# Editing a minibinder against a bacterial acyl-CoA thioester hydrolase

Target, a bacterial acyl-CoA thioester hydrolase: MTSDIRIEQFPWRAMDKIRYGDTDRQGHVNNAVFATFLETGRVEVLYNATPRLAEPDCAFVLARLMLDFRAEILWPGEVIIGTRVASVGRSSLTLAQAVFQDGRCMATAETVIVQVDAATRKSRPLSPGAVKWLTPSVETSSN

Starting binder: MLKSAKLFENKEGLVLELDFINKKGNEMLIIVIYDDDGTFTLKIFNHTKHKSSMKETKSLKKAIKIIKKNM

Here is the predicted structure of the unmutated complex.
Amino acid sequence: MTSDIRIEQFPWRAMDKIRYGDTDRQGHVNNAVFATFLETGRVEVLYNATPRLAEPDCAFVLARLMLDFRAEILWPGEVIIGTRVASVGRSSLTLAQAVFQDGRCMATAETVIVQVDAATRKSRPLSPGAVKWLTPSVETSSN
Amino acid sequence: MLKSAKLFENKEGLVLELDFINKKGNEMLIIVIYDDDGTFTLKIFNHTKHKSSMKETKSLKKAIKIIKKNM
């Protein structure tokens, strides 16, 4: 277990701009906006890869988002969103994400994504290629 | 330009992680996995351009060429 979350732990990295309209009267980014930042990060995994991850007749849907707020994000500036794959299931994947401002981790999230048939919305297995792309390749930790 | 290089083994195989800044000034991460089937899988992340890709080859020479092309 580590309490020091750093951007270098995340292979997928995205940037998003902090908008004045996203803040409250004290200049703190509204909690709901954190989910929008996390989405910017997920796009790097799901849609900006070559080759394409989703099967031609499938889509990715967000099944679960668990968000832990660690510090307030302040306007102005940018956030960096780090994303890594925590696990790959048959039709799903679990992402570990973090939102950084000025090198500090402001929030963490666990995000479950499911591939579904675009027409029926029933789950569909990930392709072998998608599984290979998404499978984490982490250094084995000692106990 | 080279920020770090890590070489280790895990259940996926022998893994080389290269973190560097390329000739164009882009922040890059390349993860190379050599598995039991003799396949090199290269996961290439351009953190500046926000692009990523995966390439596979059974040829070490081709794997090295891919790494050099991104440096």

All structures and outcomes described here are predictions from a structural model, plausible but not checked by experiment.

## The binder's fourth and fifth strands

What happens when the binder's phenylalanine 45 changes to leucine and its serine 53 to aspartate?

Prediction: The pair is predicted to be strongly deleterious. In the starting design, Phe45 on strand 4 rests against target Pro11, Trp12 and Trp133, and Ser53 on strand 5 meets target Thr50. The variant cannot be placed reliably on the target. Either the lost ring or the added charge could be responsible.

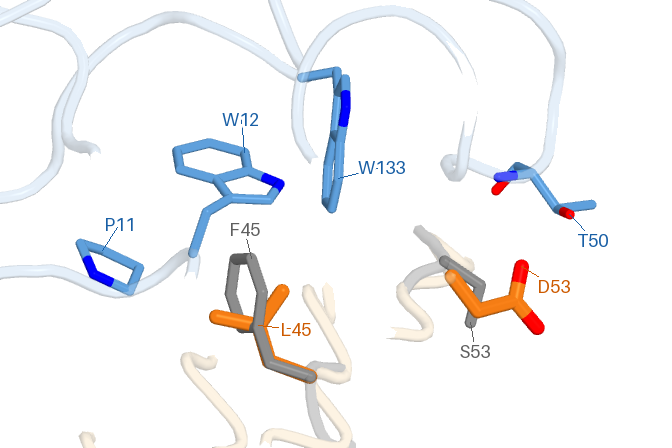
Phenylalanine 45 to leucine and serine 53 to aspartate, overlaid on the starting pose, with old side chains gray, new ones orange, and target Pro11, Trp12, Thr50 and Trp133 blue. The close-ups each come from a single predicted structure, whose polar contacts are dashed; only those that persist from model to model count as bonds in the text.

What does histidine 50 to serine do on strand 5?

Prediction: This edit is predicted to be neutral, so the starting design remains the incumbent, the best design so far. His50 hydrogen bonds to the backbone of target Arg13 and to target Glu44, and lies against target Ala14 and Glu44. Serine keeps only the Arg13 bond, suggesting that the ring is dispensable. Elsewhere, binder Asn10 shifts its bond from the backbone of target Val138 to that of Ser137.

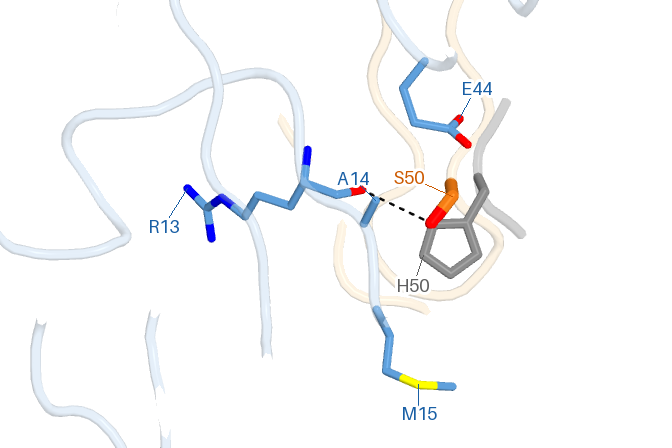
Histidine 50 to serine, beside target Arg13, Ala14, Met15 and Glu44.

And histidine 50 to isoleucine?

Prediction: Again the expected effect is neutral, and the edit is not kept. Isoleucine gives up histidine's hydrogen bonds but sits against target Arg13, Ala14 and Glu44. Apparently either a small polar group or nonpolar contact can serve here.

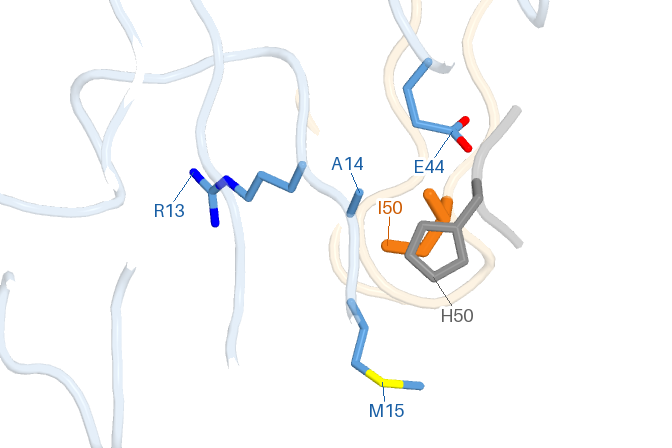
Histidine 50 to isoleucine, beside target Arg13, Ala14, Met15 and Glu44.

How does the binder respond to lysine 43 to glutamine together with serine 53 to leucine?

Prediction: The variant is predicted to be strongly deleterious. Lys43, on strand 4, lies along target Trp133 and hydrogen bonds to the target backbone at Lys132, Trp133 and Thr135. After the edits, no dependable binding arrangement emerges. Shorter, uncharged glutamine may be unable to reproduce those bonds, though the bulkier leucine near target Thr50 may also contribute.

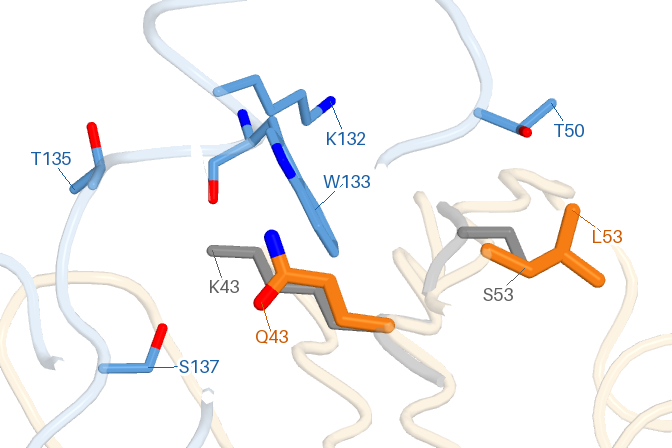
Lysine 43 to glutamine and serine 53 to leucine, overlaid on the incumbent's pose near target Thr50, Lys132, Trp133 and Thr135.

What follows from glutamate 56 to lysine, further along strand 5?

Prediction: A strongly deleterious effect is predicted. Glu56 lies against target Lys132 and forms a salt bridge with it. Lysine would replace that attraction with repulsion, a plausible reason why the variant's position on the target becomes uncertain.

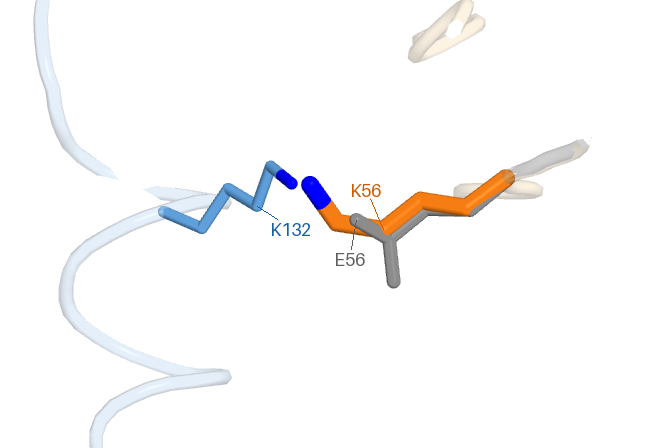
Glutamate 56 to lysine, overlaid on the incumbent's pose beside target Lys132.

What about glutamate 56 to phenylalanine, combined with glutamate 17 to phenylalanine on strand 2?

Prediction: This too is predicted to be strongly deleterious, with no trustworthy model of the complex. Glu17 only grazes target Ser137, whereas Glu56 has a salt bridge that phenylalanine cannot make. Losing that bridge would fit both variants at position 56, but the second edit cannot be excluded.

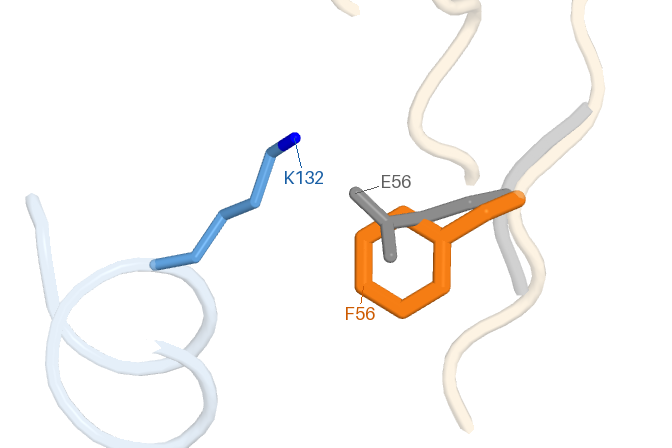
Glutamate 56 to phenylalanine, overlaid on the incumbent's pose beside target Lys132.

## Around target Pro11 and Arg13

How do histidine 47 to aspartate and histidine 50 to threonine fare together?

Prediction: They are predicted to be strongly deleterious. His47, in a binder loop, hydrogen bonds to the backbone of target Pro11 and leans on target Arg13. The variant has no reliable placement, even though aspartate might seem a natural partner for arginine. Since position 50 accepts serine and isoleucine, suspicion falls on losing His47, although this pair does not isolate it.

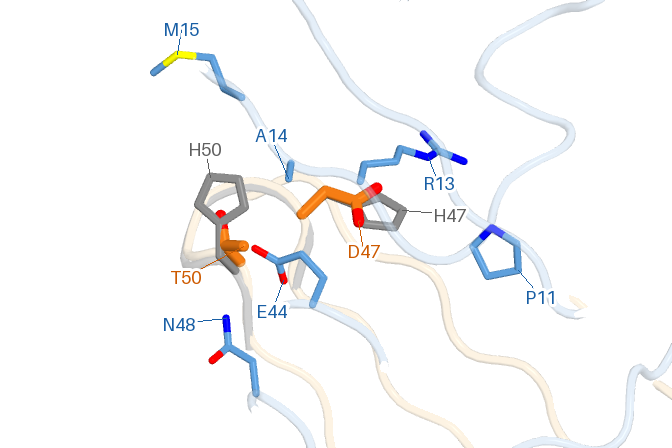
Histidine 47 to aspartate and histidine 50 to threonine, overlaid on the incumbent's pose near target Pro11, Arg13, Ala14 and Glu44.

What is the effect of asparagine 10 to aspartate on strand 1, with leucine 29 to lysine on strand 3?

Prediction: The combination is predicted to be neutral, and the incumbent stays. Asn10's bond to the backbone of target Val138 gives way to glancing contacts, and Lys29 does not hold Leu29's contact with target Pro11. Some other contacts fade too, but the backbone of binder Glu9 now hydrogen bonds to target Thr140, which may offset the losses.

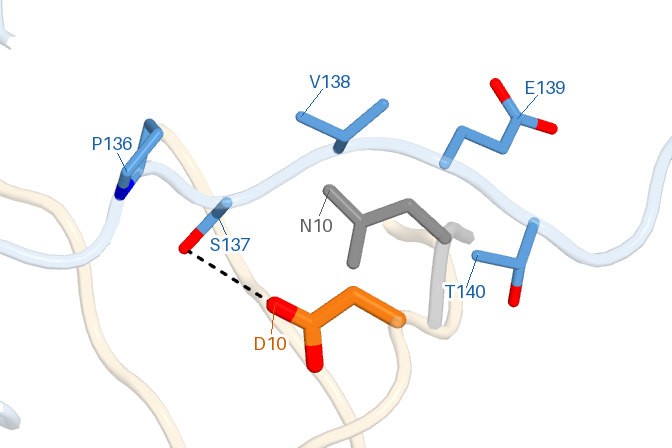
Asparagine 10 to aspartate, beside target Pro136 through Thr140.

What does leucine 29 to phenylalanine do alone?

Prediction: It is predicted to be deleterious. Both side chains rest against target Pro11, so the contacts do not explain the difference. A larger hydrophobic residue is not automatically a better fit.

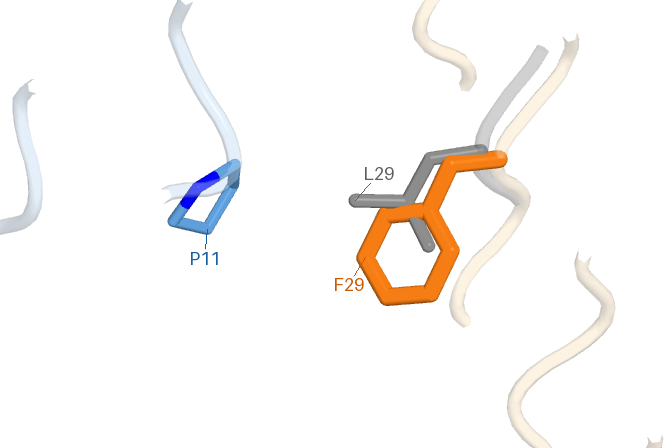
Leucine 29 to phenylalanine, beside target Pro11.

## The binder's sheet and its loop at position 47

What comes of serine 53 to alanine, on strand 5?

Prediction: The edit is predicted to be beneficial, and this variant becomes the incumbent. Ser53 sits against target Thr50, while alanine only brushes Thr50 and Trp133 of the target. Binder Asp35 also loses its salt bridge to target Lys132, so the contacts offer no clear reason for the gain. A preference for a small, nonpolar residue would fit the earlier aspartate and leucine variants, though each carries another edit.

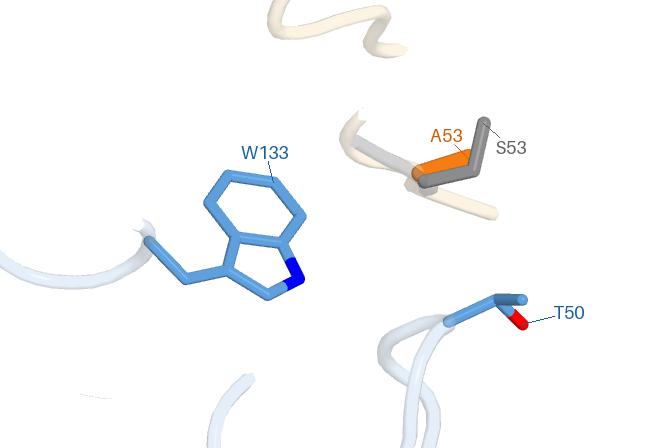
Serine 53 to alanine, beside target Thr50 and Trp133.

With Ala53 in place, how does histidine 47 to lysine fare?

Prediction: The change is predicted to be strongly deleterious. In the incumbent, His47 hydrogen bonds to target Arg13 and to the backbone of target Pro11. Lysine still touches Arg13, but loses those bonds and brings positive charge close to the arginine. Binder His50 and Ser52 also lose bonds to the target backbone, suggesting that the disturbance spreads into strand 5.

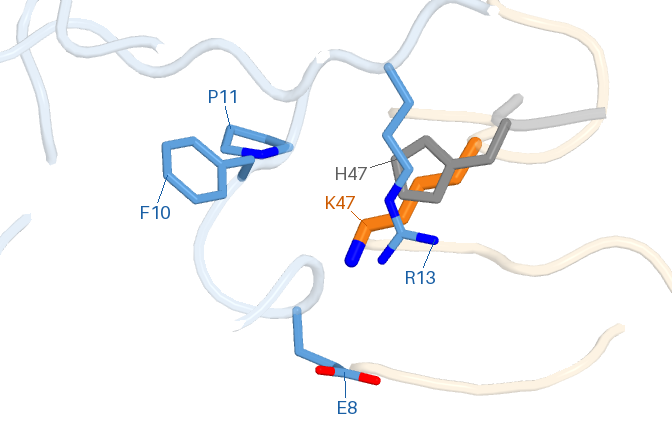
Histidine 47 to lysine, near target Glu8, Phe10, Pro11 and Arg13.

What happens on strand 3 with isoleucine 31 to threonine?

Prediction: A strongly deleterious result is predicted, and the binder no longer has a well-defined place on the target. Ile31 makes only faint contact with target Ser137, too little to explain this. Its hydrophobic bulk may support neighbouring binder side chains.

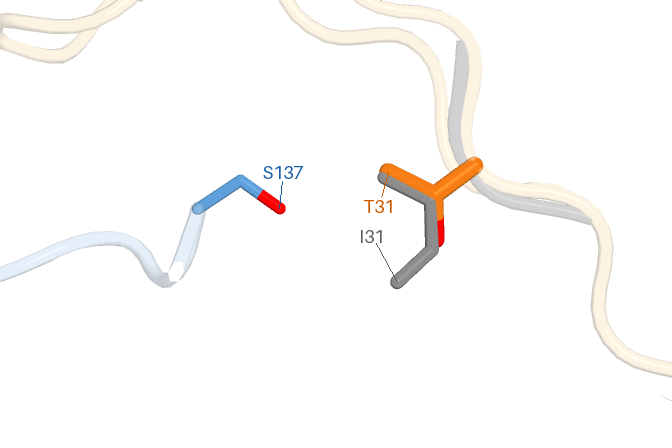
Isoleucine 31 to threonine, overlaid on the incumbent's pose beside target Ser137.

What about lysine 43 to alanine, on strand 4?

Prediction: Alanine is predicted to be strongly deleterious, leaving the complex uncertain. A methyl group cannot replace lysine's bonds to the target backbone at Lys132, Trp133 and Thr135. Near the end of a helix, free carbonyl groups typically welcome a positive amine, which probably explains why losing Lys43 alone costs so much.

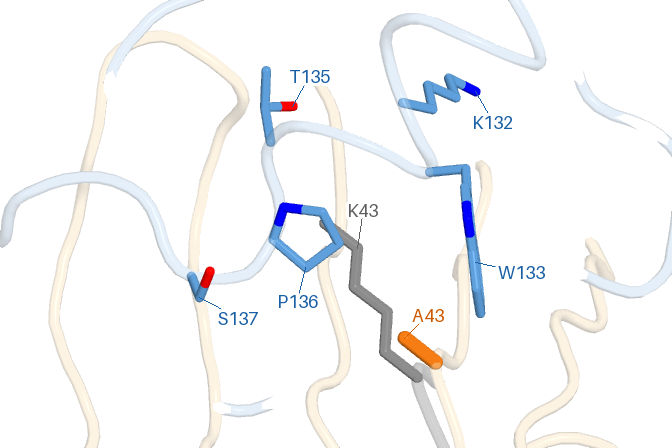
Lysine 43 to alanine, near target Lys132, Trp133, Thr135, Pro136 and Ser137.

How does serine 52 to asparagine, on strand 5, affect the design?

Prediction: It is predicted to be beneficial, and Asn52 joins Ala53 in the incumbent. Both serine and asparagine pair backbone to backbone with target Thr50 and touch target Trp133. Asparagine trades serine's hydrogen bond to target Trp12 for bonds to target Glu44 and the backbone of target Asn48. Its longer amide side chain seems to reach partners that a hydroxyl cannot.

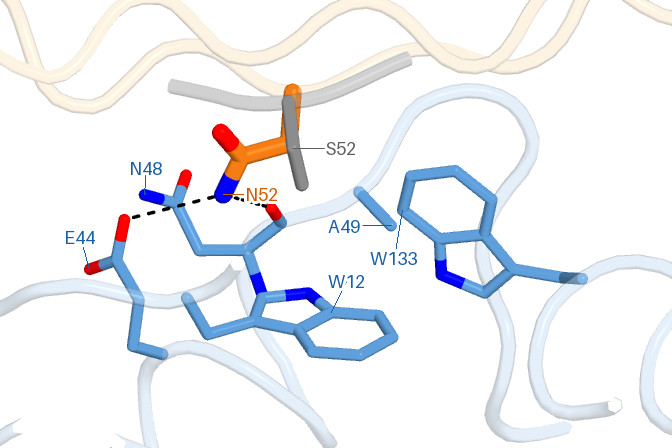
Serine 52 to asparagine, among target Trp12, Glu44, Asn48, Ala49 and Trp133.

Next door, what do histidine 50 to methionine and lysine 51 to glutamate do?

Prediction: Together they are predicted to be strongly deleterious. Methionine lies against target Arg13, Ala14 and Met15 without histidine's hydrogen bonds, and Glu51 loses lysine's light touch on target Asn48. Binder Asn52 also loses its bonds to target Glu44, Asn48 and Thr50. That may be the main cost, since isoleucine at position 50 is tolerated without hydrogen bonds, but neither edit can be singled out.

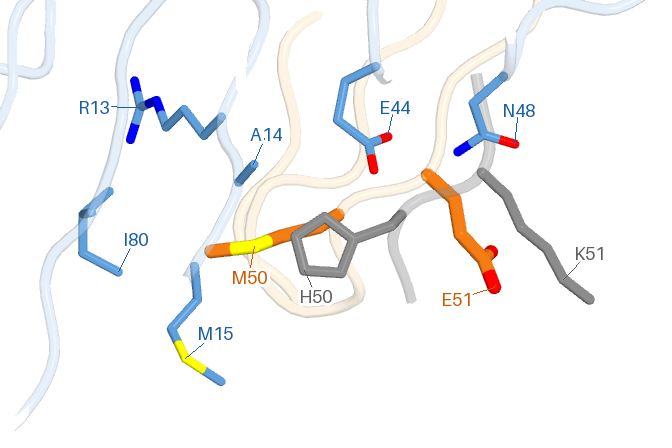
Histidine 50 to methionine and lysine 51 to glutamate, near target Arg13, Ala14, Met15, Glu44 and Asn48.

## Along target Lys132 to Ser137

What results from valine 15 to histidine on strand 2, with phenylalanine 45 to tryptophan on strand 4?

Prediction: The pair is predicted to be beneficial, and both edits enter the incumbent. Where Val15 scarcely reaches target Ser137, histidine rests against it and forms a hydrogen bond. Binder Glu17 gains a bond to that serine too, and binder Ile31 takes over from Ile33 in pressing against it. Trp45 keeps phenylalanine's partners, target Pro11, Trp12 and Trp133, and its broader ring may cover them better. The gain could come from either edit or both.

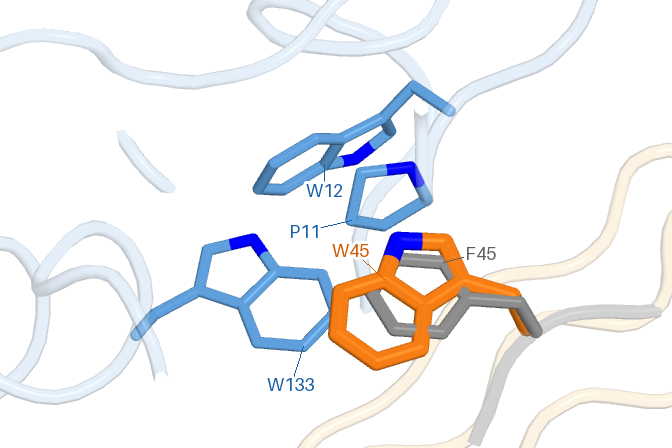
Phenylalanine 45 to tryptophan, beside target Pro11, Trp12 and Trp133.

On this incumbent, what does isoleucine 31 to arginine do?

Prediction: The predicted effect is neutral, so isoleucine stays. Arginine keeps the contact with target Ser137 and also reaches target Pro11, while binder Glu17 loses its bond to Ser137. Arginine's long hydrocarbon stem may supply bulk that threonine lacks, although the two are tested on different incumbents.

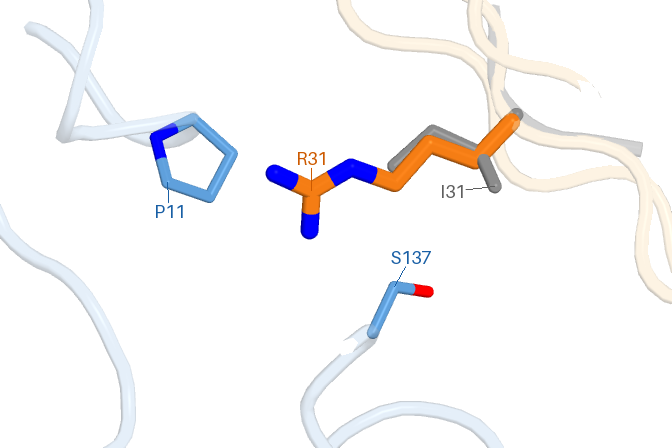
Isoleucine 31 to arginine, beside target Pro11 and Ser137.

How does threonine 41 to glutamate fare on strand 4?

Prediction: Glutamate is predicted to be deleterious. Both residues lie against target Lys132, and the new charge forms no salt bridge. The contacts leave the result unexplained, but threonine suits a strand well, and another acid may be unwelcome near binder Asp35 and Glu56.

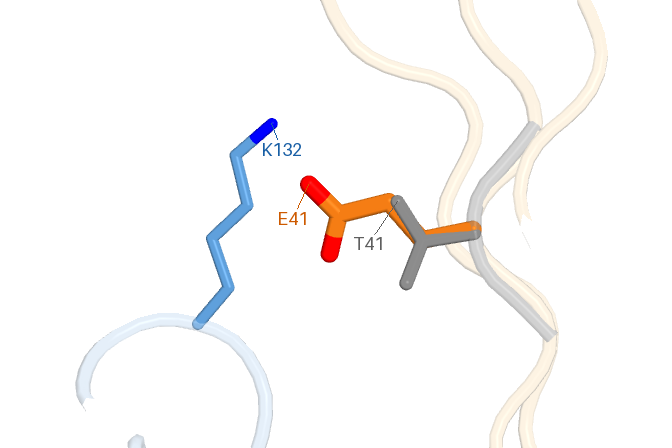
Threonine 41 to glutamate, beside target Lys132.

And aspartate 35 to glutamate, on strand 3?

Prediction: This edit is predicted to be neutral and is not carried forward. Asp35 only skims target Lys132, whereas the longer glutamate forms a salt bridge with it. With binder Glu56 already paired to that lysine, a further partner may add little.

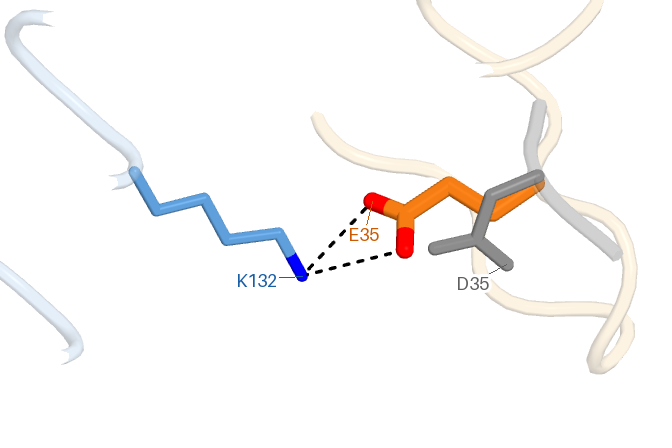
Aspartate 35 to glutamate, beside target Lys132.

## The interface as a whole

The best design overall carries valine 15 to histidine, phenylalanine 45 to tryptophan, serine 52 to asparagine and serine 53 to alanine. Together these edits are predicted to be strongly beneficial relative to the start, and the interface is modelled with confidence.

Final binder: MLKSAKLFENKEGLHLELDFINKKGNEMLIIVIYDDDGTFTLKIWNHTKHKNAMKETKSLKKAIKIIKKNM

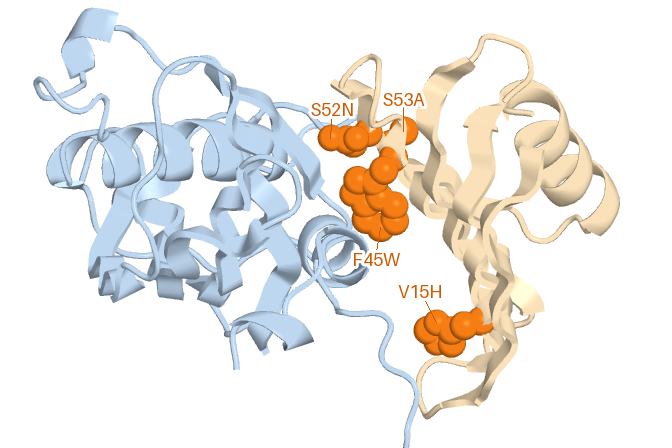
The final complex, with the target pale blue, the binder pale orange and side chains that differ from the start shown as orange spheres.

The predictions favor a binder sheet gathered around target Lys132 and Trp133. On the binder, that means lysine at 43 to bond with the target backbone, a large aromatic ring at 45 to cover target Pro11, Trp12 and Trp133, and glutamate at 56 to pair with target Lys132. Histidine suits position 47, beside target Pro11 and Arg13.

On strand 5, they favor asparagine at 52 and alanine at 53, with the backbones of binder Asn52 and Met54 bonded to target Thr50. Facing target Ser137, the best design has hydrogen-bonding side chains at 15 and 17 and hydrocarbon bulk at 31. Binder position 50 tolerates serine or isoleucine, and position 35 takes either acid.

The predictions argue against trimming binder Lys43, reversing the charge at 56, or placing lysine at 47, threonine at 31, phenylalanine at 29 or glutamate at 41. They also suggest caution with edits that disturb the hydrogen bonds of binder Asn52.